The target is the bacterial Low temperature requirement C protein.

Target sequence: MKELVKELIQKRGVKIEDIAKLVFELQTKYLPITMDMCLEVVDSVLEKREVQNAVLTGICLDMAAEKGHMEEPLLSMLLTDEPLYGVDEILALSITNIYGSIAFTNYGYIDKTKMGIVGVINEHKNHQCNTFLDDLVSAIASAGCSKLAHNFVREQEGKSKKEREPD

Starting minibinder sequence: HHHHSSAEDAEDLEIFEFLYRHYRRILKMHLRKNGYKDDGKDEVFNGALNELDRIADRFYEEGISPEEFRADFLQLLLRFV

This is the structural model for those sequences.
């Protein structure tokens, strides 16, 4: 399942490295991280079945709308990225909700600032339907940020306990 | 700080106002999840919202960036676990 989801993301023009770079750019000023660590947390996020199902659903809906394989009025809503539609954000929240308030915070930041690959996706809307794709990419990166931050907190707590006990 | 056109200043303000609304909503949700109440009487809840407003006021007073706002907000969230 994970490999099929990665292939689907790449079919839409987004490398997994592009998502990991979002994690890196958001966290590198605050944590001593590497791109390999960012790739690992993105891969871990994509292992979750709830994430895989959200990605499949959103990208498949984008692709179906591109092909005209959808009833009105939904077809027009997706092709125009209708502002009051909102289901794309709800689907993204199914991912960020797994990882909590840090993920919610970073999701909104990425979405509003259009940083990195999200800005590229947004500029290319004339060439493909990306109503769900940018939200899903932002949500995966945000989930990765949260998981990365939690990994460092857990490791530091272990070190602090051991370092204080020699007394 | 770089000199910005009026269009760039308006865009920065739009981004900032969106982030403030987003973060205020998240902060309330975060506080409720951790047992605090939005009833006007919970001093911790009210104090957290006041701190968010102080961080936001730095945009007008000091010209903090959206990235600085995000960083300070994440630190605020971590204080209320």
């Amino acid at each position: 399942m994970k490999e099929l989801v990665k292939e689907l993301i790449q079919k839409r023009g987004v490398k997994i490295e592009d998502i990991a770079k979002l994690v890196f750019e958001l966290q590198t000023k605050y944590l001593p991280i590497t791109m390999d660590m960012c790739l690992e947390v993105v891969d871990s996020v994509l292992e979750k079945r709830e994430v895989q199902n959200a990605v499949l659903t959103g990208i498949c809906l984008d692709m179906a709308a591109e092909k005209g394989h959808m009833e009105e009025p939904l077809l027009s809503m997706l092709l125009t990225d209708e502002p009051l539609y909102g289901v794309d954000e709800i689907l993204a929240l199914s991912i960020t909700n797994i990882y909590g308030s840090i993920a919610f915070t970073n999701y909104g930041y990425i979405d509003k600032t259009k940083m990195g690959i999200v800005g590229v996706i947004n500029e290319h809307k004339n060439h493909q339907c990306n109503t769900f794709l940018d939200d899903l990419v932002s949500a995966i990166a945000s989930a990765g940020c949260s998981k990365l931050a939690h990994n460092f907190v857990r490791e530091q707590e272990g070190k602090s306990k051991k370092e204080r006990e020699p007394d | 700080h770089h000199h910005h056109s009026s269009a760039e200043d308006a865009e920065d303000l739009e981004i900032f106002e969106f982030l403030y609304r987003h973060y205020r909503r998240i902060l309330k949700m975060h506080l409720r999840k951790n047992g605090y109440k939005d009833d006007g009487k919970d001093e911790v809840f009210n104090g957290a919202l006041n701190e968010l407003d102080r961080i936001a006021d730095r945009f007008y007073e000091e010209g903090i960036s959206p990235e600085e706002f995000r960083a300070d907000f994440l630190q605020l969230l971590l204080r209320f676990v």

All structures and outcomes described here were predicted rather than measured, and real binding may differ.

The first trial, E67->V in the binder's third helix, ranked lower than the starting design. E67 had formed hydrogen bonds with target Y30 and Y109, whereas the valine variant could not be placed reliably on the target. A valine side chain cannot accept hydrogen bonds, which may account for the loss. The starting sequence remained the working design.

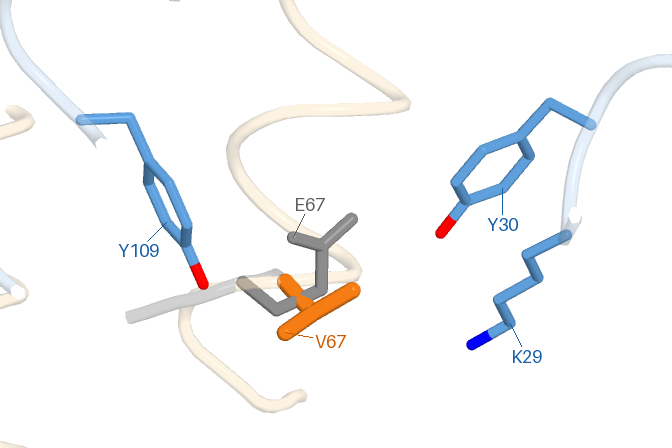
E67->V near target K29, Y30 and Y109, with the old side chain in gray, the new one in orange and target residues in blue. The close-ups each come from a single predicted structure, whose polar contacts are dashed; the description keeps to bonds found in a majority of the models.

The combination E67->P + R70->Y + L78->F was also disfavored by the calculation and was dropped. Binder R70 had lain against target L26 and Y109, hydrogen bonding to N106 and the L26 backbone, while binder L78 only grazed target I102. No dependable binding mode emerged for the variant. Proline may have strained the third helix, and polar contacts were probably lost, but the mutations could not be judged separately.

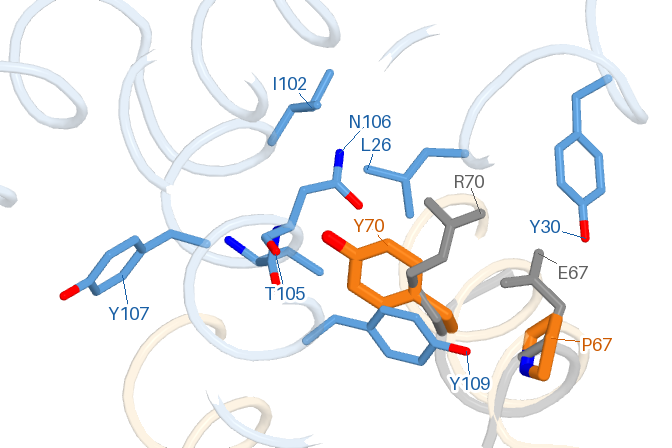
R70->Y and E67->P, superimposed on the earlier design's pose, with target L26, Y30, N106 and Y109.

With F18->Q + A71->F + L74->Y, the modelled interface deteriorated sharply. In the working design, F18 of the first helix rested on target K112, A71 on target Y30, and L74 on target I102 and T105. The variant's placement was uncertain, and it was discarded. Aromatic rings on successive turns of the third helix may have crowded the target, although removing F18 could also have contributed.

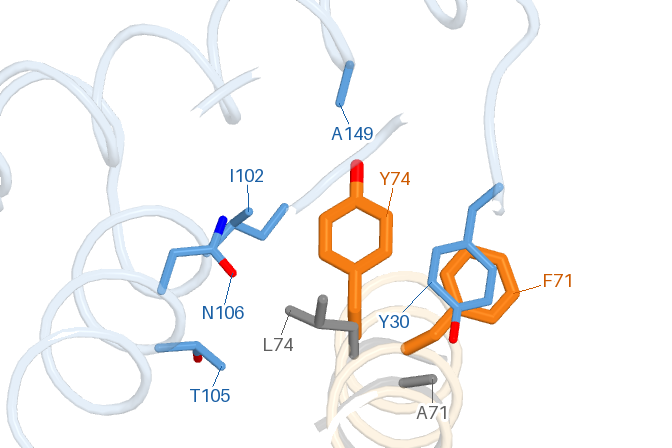
L74->Y and A71->F beside target Y30, I102, T105 and N106.

E14->D, in the first helix, was expected to enhance affinity and entered the working design. The shorter aspartate kept the salt bridge that glutamate had made with target K112. Elsewhere, binder E67 came to lie against target K29 and formed a salt bridge with it. Shortening one ion pair may have shifted the binder enough to allow another.

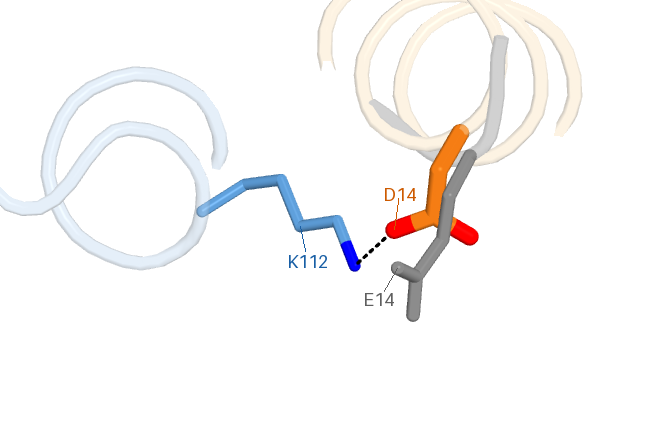
E14->D opposite target K112.

The next trial, I26->M, ranked far lower, and isoleucine stayed. From the first helix, binder I26 had covered target S101, F104 and T105, but with methionine the model found no convincing arrangement of the complex. Both side chains are hydrophobic, so shape was the likelier cause: a long, flexible chain may fit poorly where a compact, branched one had sat against the target helix.

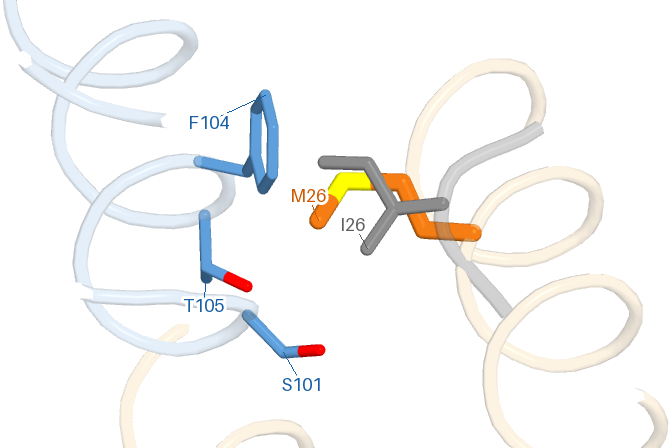
I26->M facing target S101, F104 and T105.

The calculation disfavored E67->W, which was not kept. The glutamate's packing and salt bridge now involved target K29, and the tryptophan variant had no well-defined position on the target. Since both a small and a large hydrophobic replacement had ranked lower, the carboxylate seemed to matter more than size at this site.

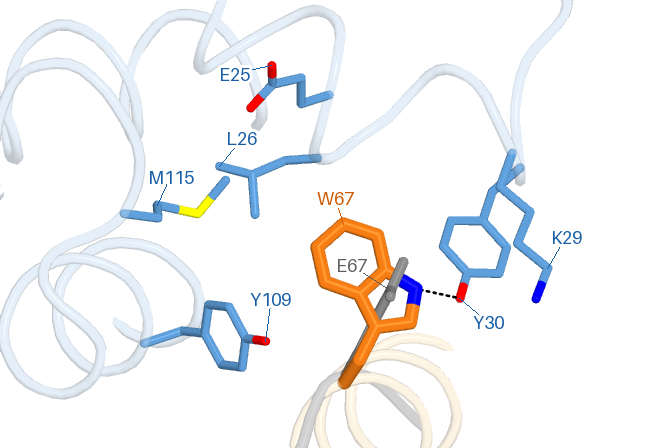
E67->W among target residues including L26, K29, Y30 and Y109.

H30->I was expected to reduce affinity and was set aside. Binder H30, in the first helix, had both touched target S101 and hydrogen bonded to it. Isoleucine scarcely reached the serine, and binder I26 lost its own contact there. The serine hydroxyl apparently called for a polar partner.

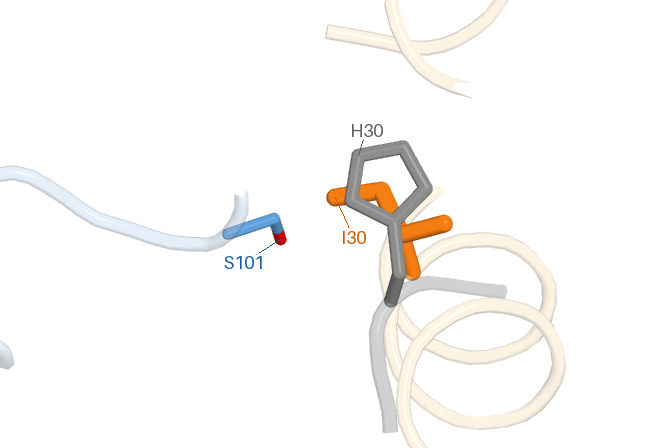
H30->I next to target S101.

R70->A made the modelled interface deteriorate greatly, leaving the working design unchanged. The mutation removed the arginine's hydrogen bonds to target N106 and the L26 backbone, along with the long chain that lay on target L26 and Y109. The resulting complex was too uncertain to interpret, but a methyl group probably left this site both underfilled and without a hydrogen-bonding partner.

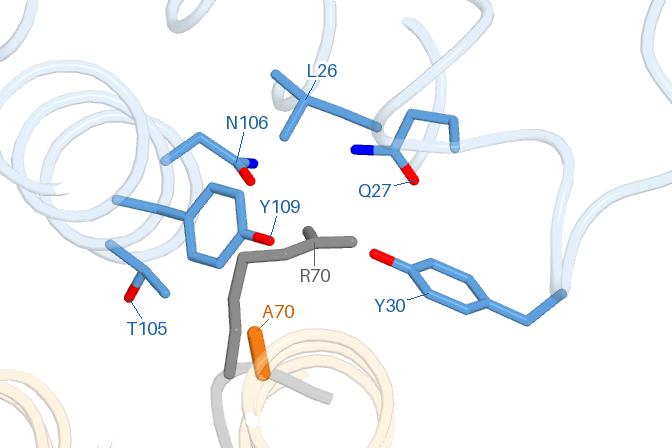
R70->A with target L26, Q27, Y30, T105, N106 and Y109.

At the same position, R70->H ranked far higher and was carried forward. Histidine gave up target L26 but retained a hydrogen bond to N106, and it packed against T105, N106 and Y109. Nearby, binder L74 gained contact with target Y30 and N106, and binder Q75 with target Y30. In the first helix, H22 lost its hydrogen bond to the target F104 backbone and its contact with G108, and binder I26 drew away from target S101. A compact polar ring may have let the third helix settle more closely, outweighing those losses.

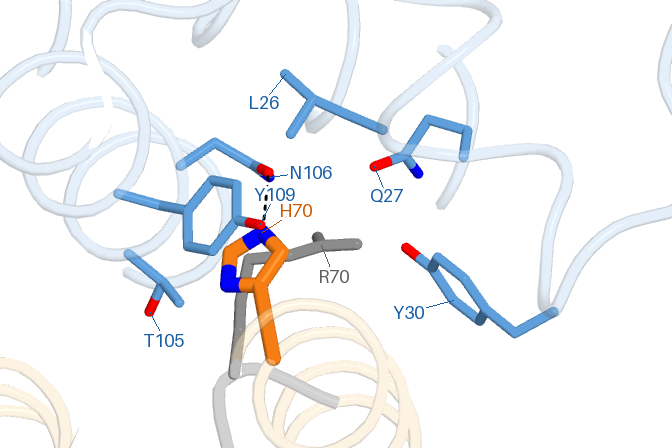
R70->H with target L26, Q27, Y30, T105, N106 and Y109.

The modelled interface improved with P66->L, which joined the working design. Leucine, like proline before it, only brushed target Y109 from the third helix. Binder L19 gained contact with target K112 and binder I26 returned to target S101, while the binder's D14 salt bridge and I15 contact with K112 disappeared. These exchanges did not clearly explain the gain, though leucine's greater helix propensity may have played a part.

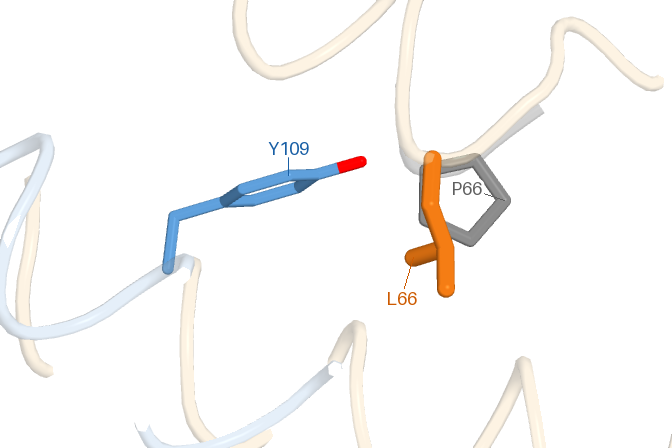
P66->L near target Y109.

H70->D was strongly disfavored by the calculation, so histidine was retained. Its ring had lain against target T105, N106 and Y109 and hydrogen bonded to N106, whereas the aspartate variant gave no trustworthy complex. Aspartate offers less packing surface, would bring a negative charge into the interface and, unlike histidine or arginine, cannot normally donate a side-chain hydrogen bond. Any of these could have been responsible.

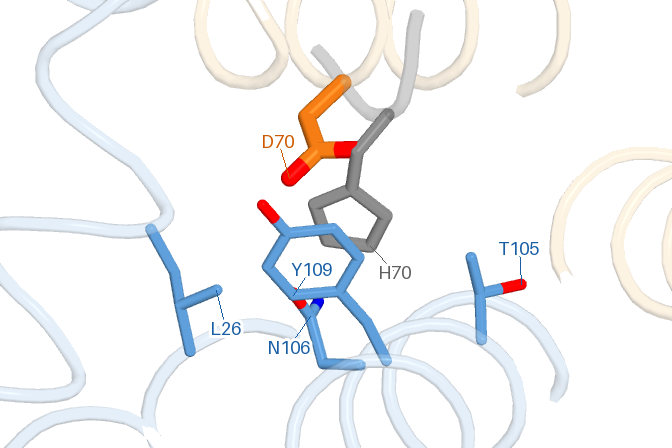
H70->D, superimposed on the earlier design's pose, with target L26, T105, N106 and Y109.

F18->W + H30->Q + L74->Q ranked higher, and all three mutations passed into the working design. Binder W18 kept the phenylalanine's contact with target K112 and extended to G108. Binder Q30 preserved both the packing and the hydrogen bond at target S101, consistent with a preference for a polar residue there. Binder L74 had rested on target Y30, T105 and N106; glutamine stayed against Y30 and formed hydrogen bonds to Q27, Y30, N106 and the L26 backbone.

Beyond the mutated sites, binder H22 recovered its bond to the target F104 backbone and its contact with G108, binder V81 reached target I102, and binder L19 left target K112. An amide that both donates and accepts hydrogen bonds plausibly suited the polar groups around binder position 74, but no variant isolated its contribution.

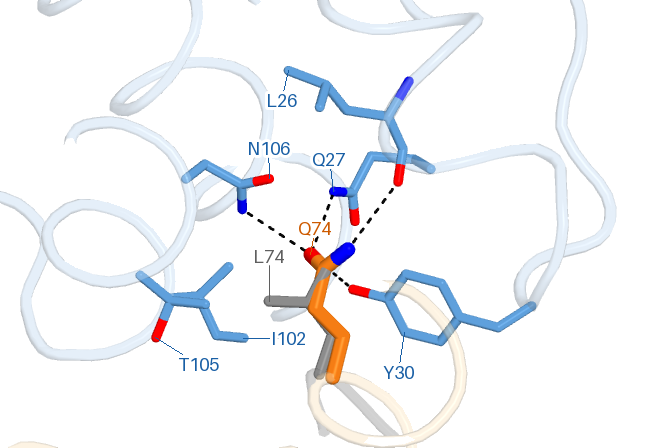
L74->Q surrounded by target L26, Q27, Y30, I102, T105 and N106.

I26->V left the ranking essentially unchanged and was not adopted. Valine still touched target S101 but lacked the isoleucine's contacts with F104 and T105. Taken with the methionine result, this suggested that a compact, β-branched shape mattered more than the full reach of isoleucine.

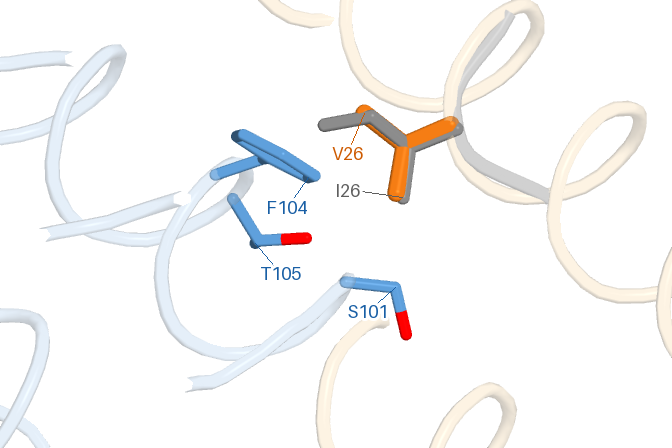
I26->V facing target S101, F104 and T105.

Q75->R was neither favored nor disfavored, and the working design kept glutamine. Both side chains lay against target Y30 from the third helix, and arginine added a hydrogen bond to the backbone of target K29. The cost of ordering and partly desolvating a long, charged side chain may have offset that bond.

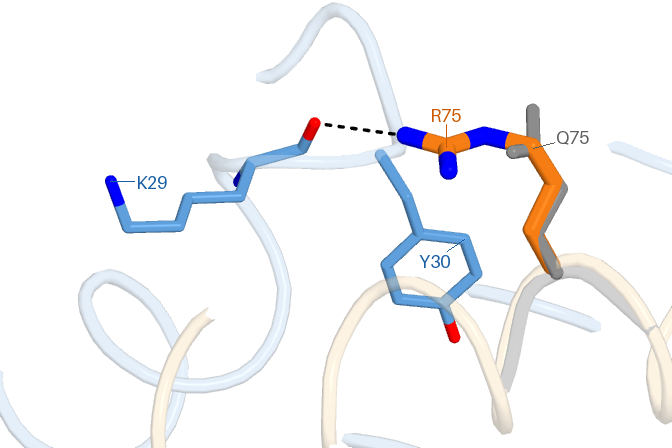
Q75->R beside target K29 and Y30.

With I26->D, the modelled interface deteriorated, and the mutation was rejected. Aspartate remained against target F104 and T105 but no longer met S101. Although binder Q74 gained a hydrogen bond to target T105, binder H22 lost its hold on the target F104 backbone and G108, and binder M29 parted from F104. A charge beside this aromatic patch may have loosened the neighbouring turns of the first helix.

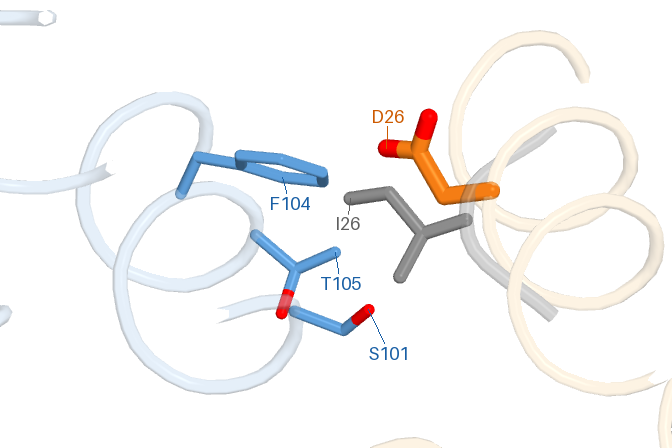
I26->D facing target S101, F104 and T105.

The best design overall came from the twelfth trial and carried E14->D + F18->W + H30->Q + P66->L + R70->H + L74->Q. It ranked far higher than the starting design, and its interface was predicted with confidence.

Final minibinder sequence: HHHHSSAEDAEDLDIFEWLYRHYRRILKMQLRKNGYKDDGKDEVFNGALNELDRIADRFYEEGISLEEFHADFQQLLLRFV

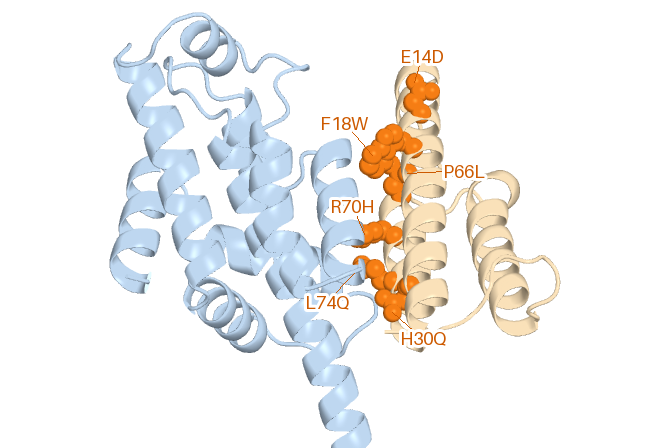
The whole final complex, with the target in pale blue, the binder in pale orange and side chains that differ from the start as orange spheres.

The predictions favored a binder that laid its first and third helices along the target's helical stretch from S101 to K112, with the third also reaching target L26 to Y30. On the third helix, the clearest preference was for histidine at position 70, where it combined close packing with a hydrogen bond to target N106. Glutamate was preferred at binder position 67, near target K29, and leucine outranked proline at 66. On the first helix, position 26 favored a compact, branched hydrophobic residue, and aspartate outranked glutamate at 14, although its salt bridge did not persist.

An aromatic residue at binder position 18 against target K112, a hydrogen-bonding residue at 30 for target S101, and glutamine at 74 among target Q27, Y30 and N106 were favored as a set. Binder L19, H22, Y23, M29, F73 and L77 supplied further packing but were never varied. The calculation argued against hydrophobic replacements at binder positions 30 and 67, methionine or aspartate at 26, and alanine or aspartate at 70. Proline at 67 and bulky aromatic residues at 70, 71, 74 and 78 were disfavored too, though only within combinations.